Designing an antibody Fv against a YggL family protein

This site on a YggL family protein from Betaproteobacteria poses a mixed chemical problem. Acidic side chains lie among hydrophobic ones, and glycines leave stretches of backbone exposed, so a binder has to cover greasy surface without stranding polar groups. All structures here are predictions, and the binding outcomes are computed from their interfaces rather than measured.

Target sequence: MPLPANKQRSRRQRKKMHIGEFQELGFEYEVTPAAELAPQEQEVLMEKFLEEIILPRGLMLGGWLNDGFVSAFPRGSATEEDRQAVEAWLKAHVNGAQVKLSALKDAWYVED

Starting Fv: VH: QVQLQESGPGLVKPSETLSLTCTVSGFTSKLVFYHWVRQAPGKGLEWLGVISLEGDTAYNTPFTSRLTISVDTSKNQFSLKLSSVTAADTAVYYCARYDLQAADHWGQGTLVTVSS VL: EIVLTQSPDFQSVTPKEKVTITCRASQSVFKSLHWYQQKPDQSPKLLIKHASTLASGIPSRFSGSGSGTDFTLTINSLEAEDAATYYCQQSLRGPVTFGQGTKLEIK

Backbone model:
């Protein structure tokens, strides 16, 4: 769903809708491993991903190892520092992988 | 192995608070989160919100002012409270366990009717 | 939020036919798209996870494909027990969203 039309809104409404000063940002990642990983190997790696970098930073992800979206949980924005840390972690732990990350973008609403 | 069971009153009066509990049996992994989803009669599935084992929550936008999800890990229970209900809140309420991919376990669902 | 649009809304089908159901996302969800079956008066049951991975215990006549915005659920040889409503669901971004559902009935 697109970002709601711009209207004059109260601070409480902006906070509830996650817009304006209450916008929450996240980022996408894409990982292309040099060689296909076995399903169990992927599960182990995802568990490490969550435990070592995502959850300790107050983040959460949707998706899986190859493709995902990282956002702050339960509230707030992922930061540029978070984006860089996740990129570094993925490059270090997915052997020979091509790693692509998006810039920070809205975590609630689609962009046009 | 993993089973979820919803419980709570099936009839709630308008303007009151709908209160449900999900009891979870079996092993709990750090990769899992617990969700509430509802389905009005004859309608599709509507996501309500999620809770982690640490108690962190996120709610679907229409419900942020009325919905509270909580967890009691000592009882392996997750709860839902929805305040100020109307007839539009009549639905079957499901709790579900999501891994990072999908809801691989669902409760049986419990119908809650909002009526005078 | 990411809107999922299924097609068709309803389909009357003959046993043993091949059936396809589509789900279109309003923006890319990569492969974070899952399919559920819901029979009358039952809870949803996971069929396909991560676009194409068959869930445990699901018959091999079910398959899924796609990535990005366009996804397909296929039932290769429909059986009478497959009469149900089918939903797609994305897990890439919050809020979690479902398609509106596709109801299959047996002729």
């Amino acid at each position: 769903m697109p970002l709601p039309a711009n209207k004059q809104r109260s601070r409480r409404q902006r906070k509830k809708m996650h817009i304006g000063e209450f916008q929450e940002l996240g980022f996408e990642y894409e990982v292309t491993p040099a060689a296909e990983l076995a399903p169990q190997e992927q599960e182990v790696l995802m568990e490490k991903f969550l435990e070592e970098i995502i959850l300790p930073r107050g983040l959460m992800l949707g998706g899986w190892l190859n493709d995902g979206f990282v956002s702050a949980f339960p509230r707030g924005s992922a930061t540029e520092e978070d984006r860089q840390a996740v990129e570094a972690w993925l490059k270090a732990h997915v052997n020979g992988a091509q790693v692509k990350l998006s810039a920070l973008k809205d975590a609630w609403y689609v962009e046009d | 192995q993993v089973q979820l069971q919803e419980s709570g009153p099936g009839l709630v009066k308008p303007s009151e608070t709908l209160s449900l509990t999900c009891t979870v049996s079996g092993f709990t992994s750090k990769l899992v989160f617990y969700h509430w989803v509802r389905q009005a009669p004859g309608k599709g599935l509507e996501w309500l919100g999620v809770i982690s084992l640490e108690g962190d929550t996120a709610y679907n936008t229409p419900f942020t002012s009325r919905l509270t999800i909580s967890v009691d890990t000592s009882k392996n229970q997750f709860s839902l409270k929805l305040s100020s209900v109307t007839a539009a809140d009549t639905a079957v309420y499901y709790c579900a366990r999501y891994d990072l991919q999908a809801a691989d376990h669902w409760g049986q669902g419990t119908l809650v009717t909002v009526s005078s | 939020e990411i809107v999922l649009t299924q097609s068709p809304d309803f389909q009357s089908v003959t046993p043993k036919e091949k059936v396809t159901i589509t789900c279109r996302a309003s923006q890319s969800v990569f492969k974070s798209l899952h399919w559920y079956q819901q029979k009358p008066d039952q809870s949803p049951k996971l069929l396909i996870k991560h676009a194409s991975t068959l869930a445990s215990g699901i018959p091999s006549r079910f398959s899924g494909s796609g990535s990005g915005t366009d996804f397909t659920l296929t039932i290769n040889s429909l059986e009478a027990e497959d009469a149900a409503t089918y939903y797609c669901q994305q897990s890439l971004r919050g809020p979690v969203t479902f398609g509106q559902g596709t109801k299959l009935e047996i002729k």

Numbering runs sequentially along each chain and follows no antibody scheme. Binder residues are marked VH or VL; unmarked residues belong to the target. Each mutant is compared with the parent sequence, the best design up to that point.

1. Does predicted binding rise after VH Thr57 to Ala? Yes, it rises sharply, and this mutant becomes the parent sequence. In CDR-H2, threonine only grazes Phe73 and Pro74, and alanine only grazes Pro74 and Arg75. The gains lie elsewhere: VH Val50 and VH Ala58 now rest against Phe73, and VH Gln101 reaches Gly62. The smaller side chain probably lets its neighbours settle closer to the target.

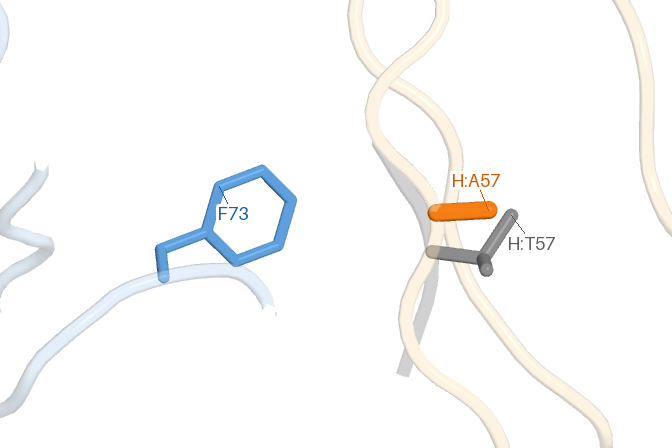
VH Thr57 to Ala near Phe73, with the old side chain in gray, the new one in orange and the target in blue. Throughout, dashed lines are the polar contacts of just the one model drawn; the text counts only contacts that most of the models share.

2. What verdict would you give VH Phe33 to Tyr with VH Asp56 to Leu? Neutral; predicted binding is about flat, and the parent sequence stays. The CDR-H1 ring keeps Met60 and trades Leu55 for Phe73, while leucine in CDR-H2 lies against Phe73 and Pro74 as aspartate does. These may be even exchanges, although opposing effects could also cancel.

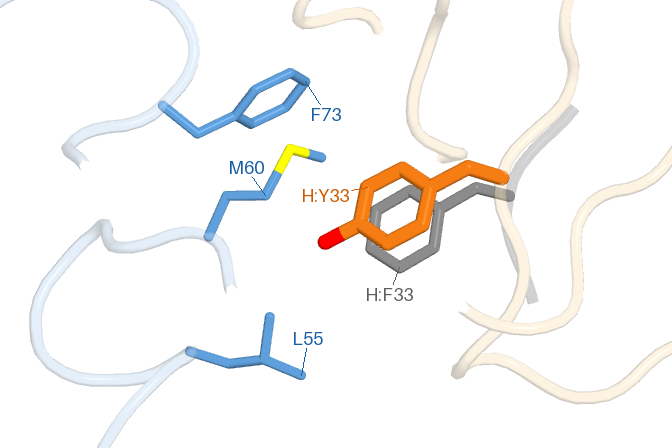
VH Phe33 to Tyr, with Leu55, Met60 and Phe73 of the target.

3. Is VH Phe33 to Val with VL Phe30 to Tyr expected to enhance or reduce affinity? It is expected to reduce it, so neither mutation is kept. Valine gives up the ring's hold on Leu55 and Met60, probably because it is too short. In CDR-L1, tyrosine retains Asp67 and Gly68 but loses Glu28, and elsewhere VH Leu100 leaves Leu50. Either mutation could be responsible.

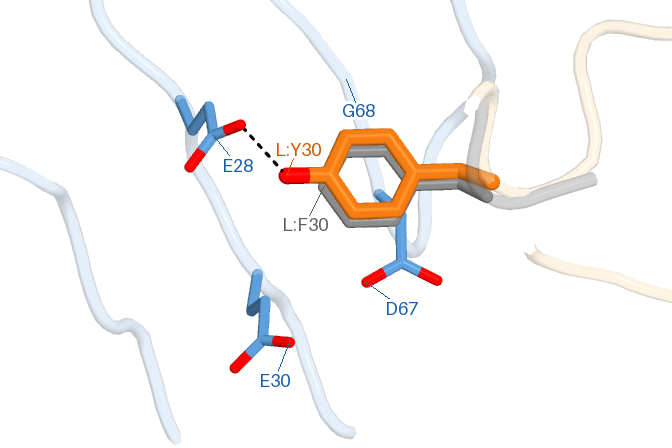
VL Phe30 to Tyr, with Glu28, Glu30, Asp67 and Gly68 of the target.

4. How would you characterise the effect of VL Arg93 to Tyr? Very unfavourable: predicted binding suffers greatly, and the mutant is dropped. This CDR-L3 arginine lies against Phe69 and hydrogen-bonds to the backbone of Asp106 and Ala107. With tyrosine, the complex cannot be modelled reliably. A rigid phenol presumably cannot replace arginine's flexible reach and multiple hydrogen-bond donors.

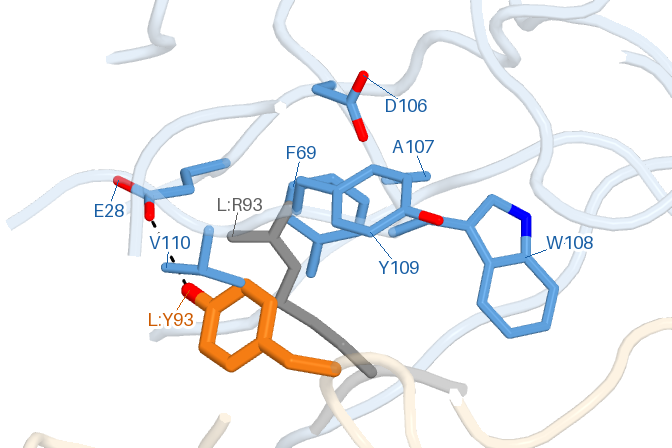
VL Arg93 to Tyr, with Glu28, Phe69 and the target stretch from Asp106 to Val110.

5. Does VH Gln101 to His with VL Arg93 to Val make a better or a worse binder? A far worse one, by prediction, and the parent sequence stands. The CDR-H3 glutamine fits against Gly62 and Gly63 and hydrogen-bonds to the Gly63 backbone. The mutant has no dependable placement, so its contacts are unknown. Losing the arginine again may be explanation enough, which leaves histidine's own effect open.

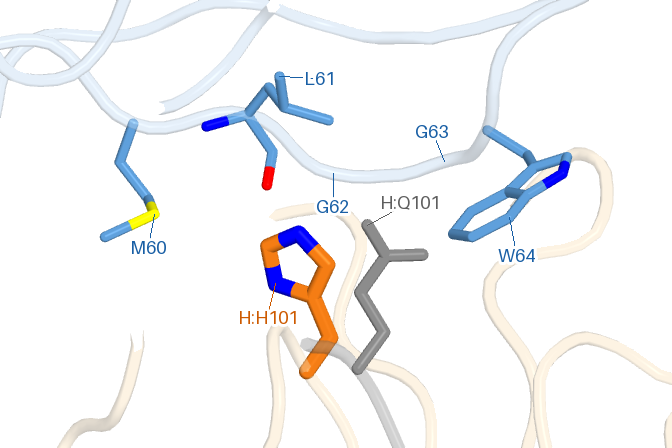
VH Gln101 to His beside the target stretch from Met60 to Trp64.

6. Is VH Asp56 to Asn with VL Ser91 to Ala bad news for binding? Yes, predicted binding weakens, and both mutations are set aside. Asparagine preserves the contact with Phe73 and Pro74, and alanine in CDR-L3 skims Gly62 and Gly63 as serine does. VH Gln101 slips off Gly62, but contacts at the mutated positions do not explain the decline.

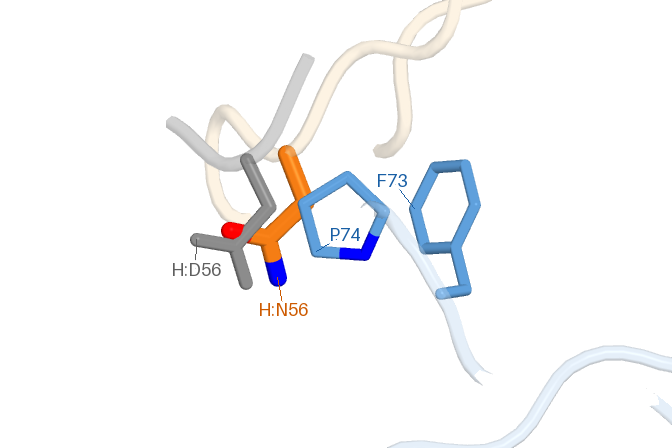
VH Asp56 to Asn, with Phe73 and Pro74 of the target.

7. Does predicted binding rise after VL Phe30 to Leu? No, it falls, and phenylalanine stays. Leucine still meets Asp67 and Gly68 but misses Glu28. VH Ala58 gains Pro74, while VH Gln101 loses its packing against Gly63 and VL Arg93 comes near the similarly charged Lys105. A flat phenyl ring probably covers this strand surface better than a branched aliphatic chain.

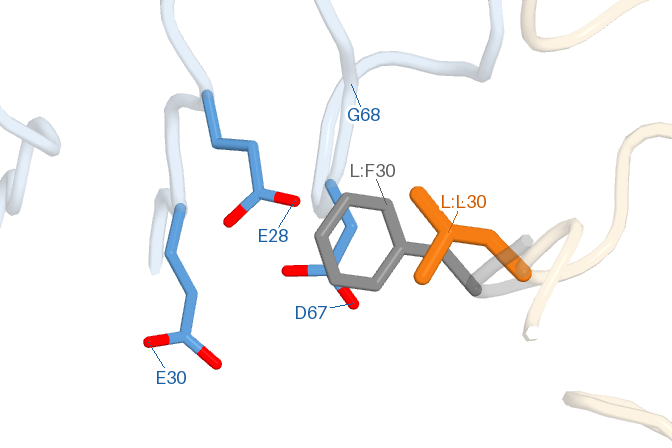
VL Phe30 to Leu, with Glu28, Glu30, Asp67 and Gly68 of the target.

8. What verdict would you give VH Leu31 to Arg with VL Ser32 to Thr? Strongly unfavourable; predicted binding drops steeply, and neither is retained. In the parent sequence, the CDR-H1 leucine leans on the helical residues Glu47 and Glu51, and the CDR-L1 serine hydrogen-bonds to the Gly63 backbone. Arginine might seem suited to the glutamates, yet no trustworthy complex emerges. Extra bulk at either position could be the cause.

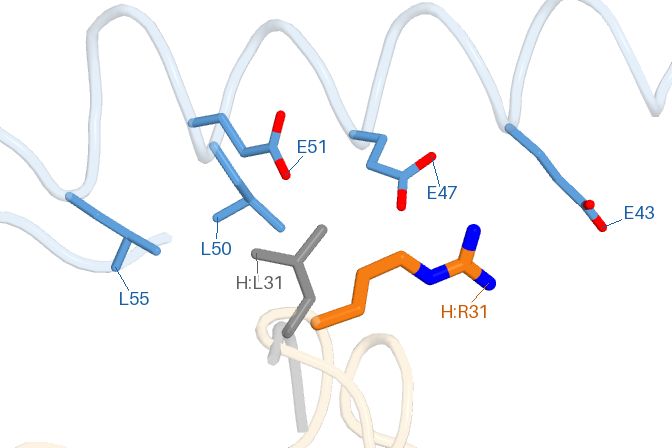
VH Leu31 to Arg, overlaid on the parent's pose, with Glu43, Glu47, Leu50, Glu51 and Leu55 of the target.

9. Is VL Ser32 to Glu expected to enhance or reduce affinity? It is expected to reduce it, so serine remains. Glutamate touches Gly63 but forfeits the backbone hydrogen bond. VH Gln101 also loses Gly62, and VL Arg93 approaches Lys105. A small hydroxyl, able to donate a hydrogen bond as well as accept one, seems to suit this backbone better than a long side chain ending in a carboxylate.

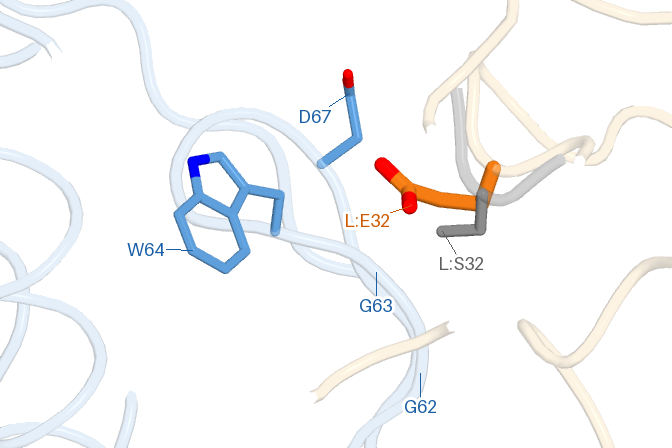
VL Ser32 to Glu, with Gly62, Gly63, Trp64 and Asp67 of the target.

10. How would you characterise the effect of VH Leu31 to Tyr? Unfavourable: modelled binding suffers, and the parent sequence is unchanged. Tyrosine keeps Glu51 but exchanges Glu47 for Leu55, further along the helix. VH Phe33 picks up Phe73, and VL Arg93 again sits near Lys105. Leucine may simply fit the space beside the glutamates better than the larger ring.

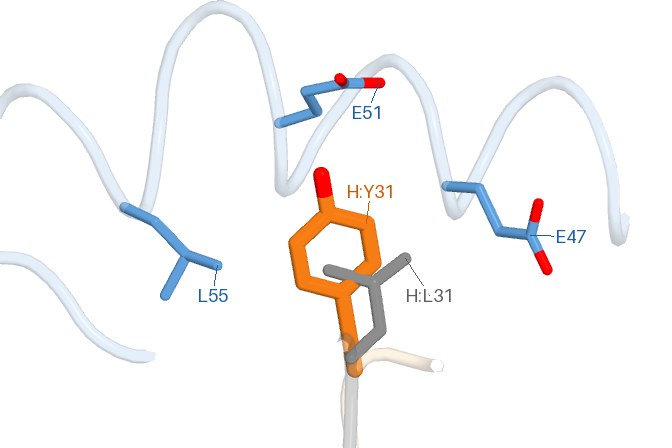
VH Leu31 to Tyr, with Glu47, Glu51 and Leu55 of the target.

11. Does VL Ser91 to Tyr with VL Gly94 to Phe make a better or a worse binder? A better one, by prediction, and both CDR-L3 mutations enter the parent sequence. Glycine hardly reaches Ala107 and Trp108, whereas phenylalanine nestles among Met60, Phe73 and Trp108. Tyrosine, like serine, only brushes Gly62 and Gly63. VH Phe33 also gains Phe73, and framework residue VH Ser65 meets Lys16. The new hydrophobic packing is a plausible reason, although neither mutation is tested alone.

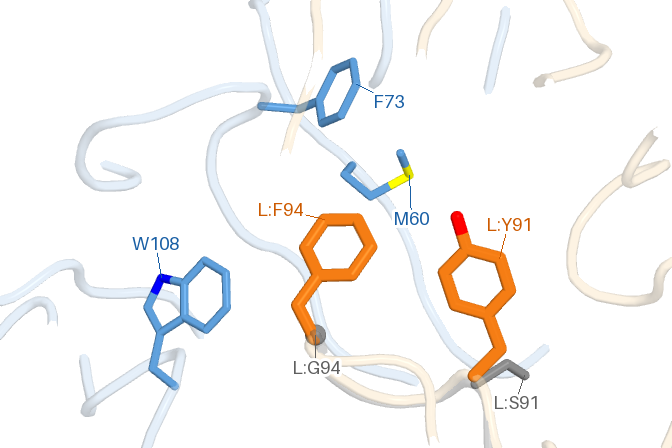
VL Gly94 to Phe and VL Ser91 to Tyr, with Met60, Phe73 and Trp108 of the target.

12. Is VH Ser52 to Asn with VH Asp99 to Lys bad news for binding? No, the prediction is good news, and this mutant becomes the parent sequence. In CDR-H2, asparagine presses against Phe73, which serine scarcely reaches. In CDR-H3, aspartate has no lasting partner on the target, whereas lysine forms a salt bridge with Glu47, and VH Leu100 now contacts that glutamate too. Complementary charge and closer packing may both contribute.

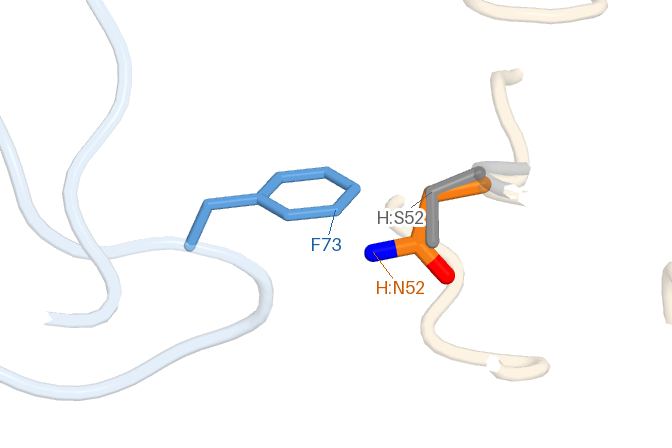
VH Ser52 to Asn beside Phe73 of the target.

13. Does predicted binding rise after VL Phe30 to Asp? No, it falls, and the mutation is discarded. The ring covers Asp67 and Gly68, while aspartate loses Gly68 and puts its negative charge beside that of Asp67. VH Gln101 also shifts, gaining a hydrogen bond to the Leu61 backbone but losing its packing against Gly63. Repulsion and reduced coverage are the likely costs.

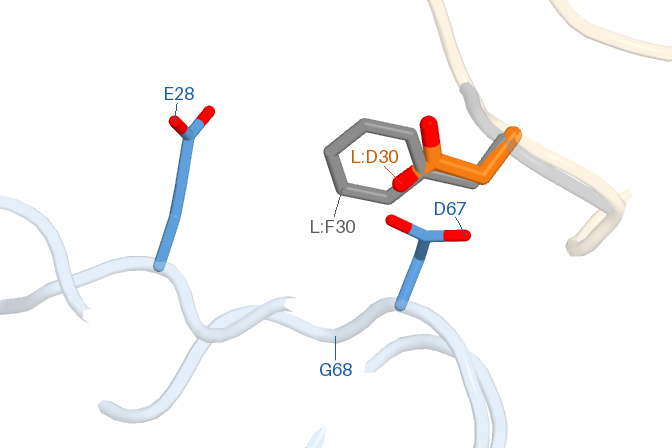
VL Phe30 to Asp, with Glu28, Asp67 and Gly68 of the target.

14. What verdict would you give VH Leu31 to Asn with VH Asn52 to Ile? Unfavourable; computed binding goes down, and the parent sequence holds. Leucine at this stage spans Glu47, Leu50 and Glu51, but asparagine in its place keeps only Leu50. Isoleucine maintains the CDR-H2 contact with Phe73. Poorer coverage of the helix is a reasonable explanation, though a cost from isoleucine cannot be excluded.

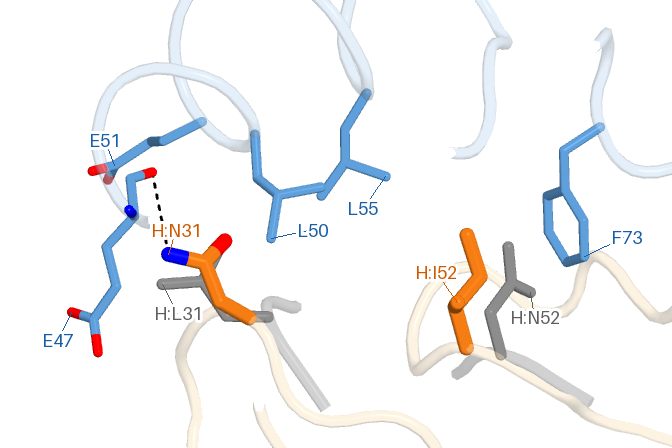
VH Leu31 to Asn and VH Asn52 to Ile, with Glu47, Leu50, Glu51, Leu55 and Phe73 of the target.

15. Is VH Gln101 to Tyr with VL Tyr91 to Ser expected to enhance or reduce affinity? It is expected to reduce it greatly, and neither is carried forward. Glutamine's fit against Gly62 and Gly63, including its backbone hydrogen bond, gives way to tyrosine packing and hydrogen bonding at Leu61. VH Leu100 loses Glu47. VL Ser91 still skims the glycines but lacks tyrosine's faint contact with Met60. A displaced CDR-H3 could explain the result, but the VL mutation may share the blame.

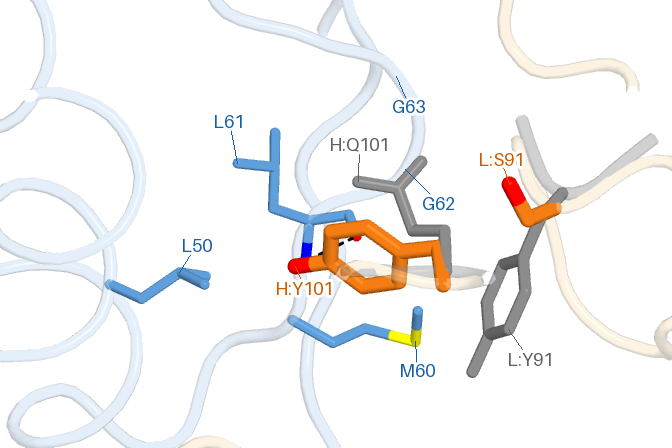
VH Gln101 to Tyr and VL Tyr91 to Ser, with Leu50 and the target stretch from Met60 to Gly63.

16. How would you characterise the effect of VH Asp56 to Val? Neutral: predicted binding is essentially unaltered, and the parent sequence stays. Valine takes over the contact with Phe73 and Pro74. VH Val50, VH Asn52 and VH Ala58 come away from Phe73, while VL Arg93 gains packing and a backbone hydrogen bond at Ala107. These shifts may balance, and the aspartate's charge appears dispensable.

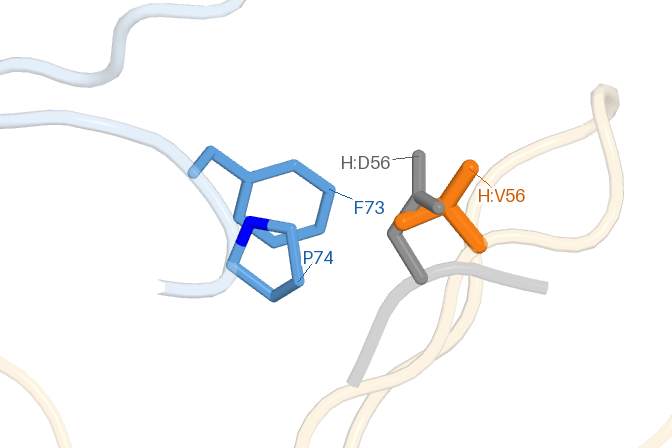
VH Asp56 to Val, with Phe73 and Pro74 of the target.

The best design overall is mutant 12, which has a confidently modelled interface and is predicted to bind far better than the start. It carries VH Ser52 to Asn, VH Thr57 to Ala, VH Asp99 to Lys, VL Ser91 to Tyr and VL Gly94 to Phe.

Its sequence: VH: QVQLQESGPGLVKPSETLSLTCTVSGFTSKLVFYHWVRQAPGKGLEWLGVINLEGDAAYNTPFTSRLTISVDTSKNQFSLKLSSVTAADTAVYYCARYKLQAADHWGQGTLVTVSS VL: EIVLTQSPDFQSVTPKEKVTITCRASQSVFKSLHWYQQKPDQSPKLLIKHASTLASGIPSRFSGSGSGTDFTLTINSLEAEDAATYYCQQYLRFPVTFGQGTKLEIK

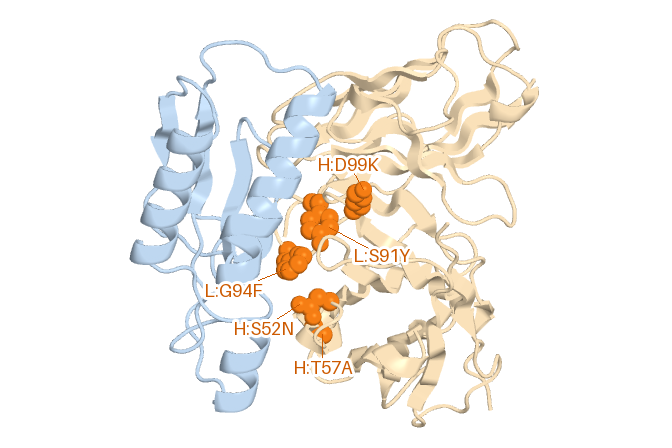
The whole final complex, with the target in pale blue, the binder in pale orange and side chains that differ from the start as orange spheres.

The predictions favour a binder that closely surrounds Phe73. The clearest single gain comes from a small alanine at VH position 57. As members of successful pairs, VL Phe94 supplies a ring among Met60, Phe73 and Trp108, VH Asn52 adds packing at Phe73, and VH Lys99 offers a positive charge to Glu47. Elsewhere, the models prefer arginine at VL position 93 for Phe69, Glu28 and the Asp106 backbone, a phenyl ring at VL position 30 over Asp67 and Gly68, leucine at VH position 31 along the helix, and an aromatic residue at VH position 33. VH Gln101 and VL Ser32 suit the exposed backbone at Gly63, while VH position 56 tolerates aliphatic replacements.

The predictions argue against replacing VL Arg93, placing acidic side chains at VL positions 30 or 32, or enlarging VH Leu31. On the weaker evidence of paired mutations, they also discourage shrinking VH Phe33 or putting a ring in place of VH Gln101.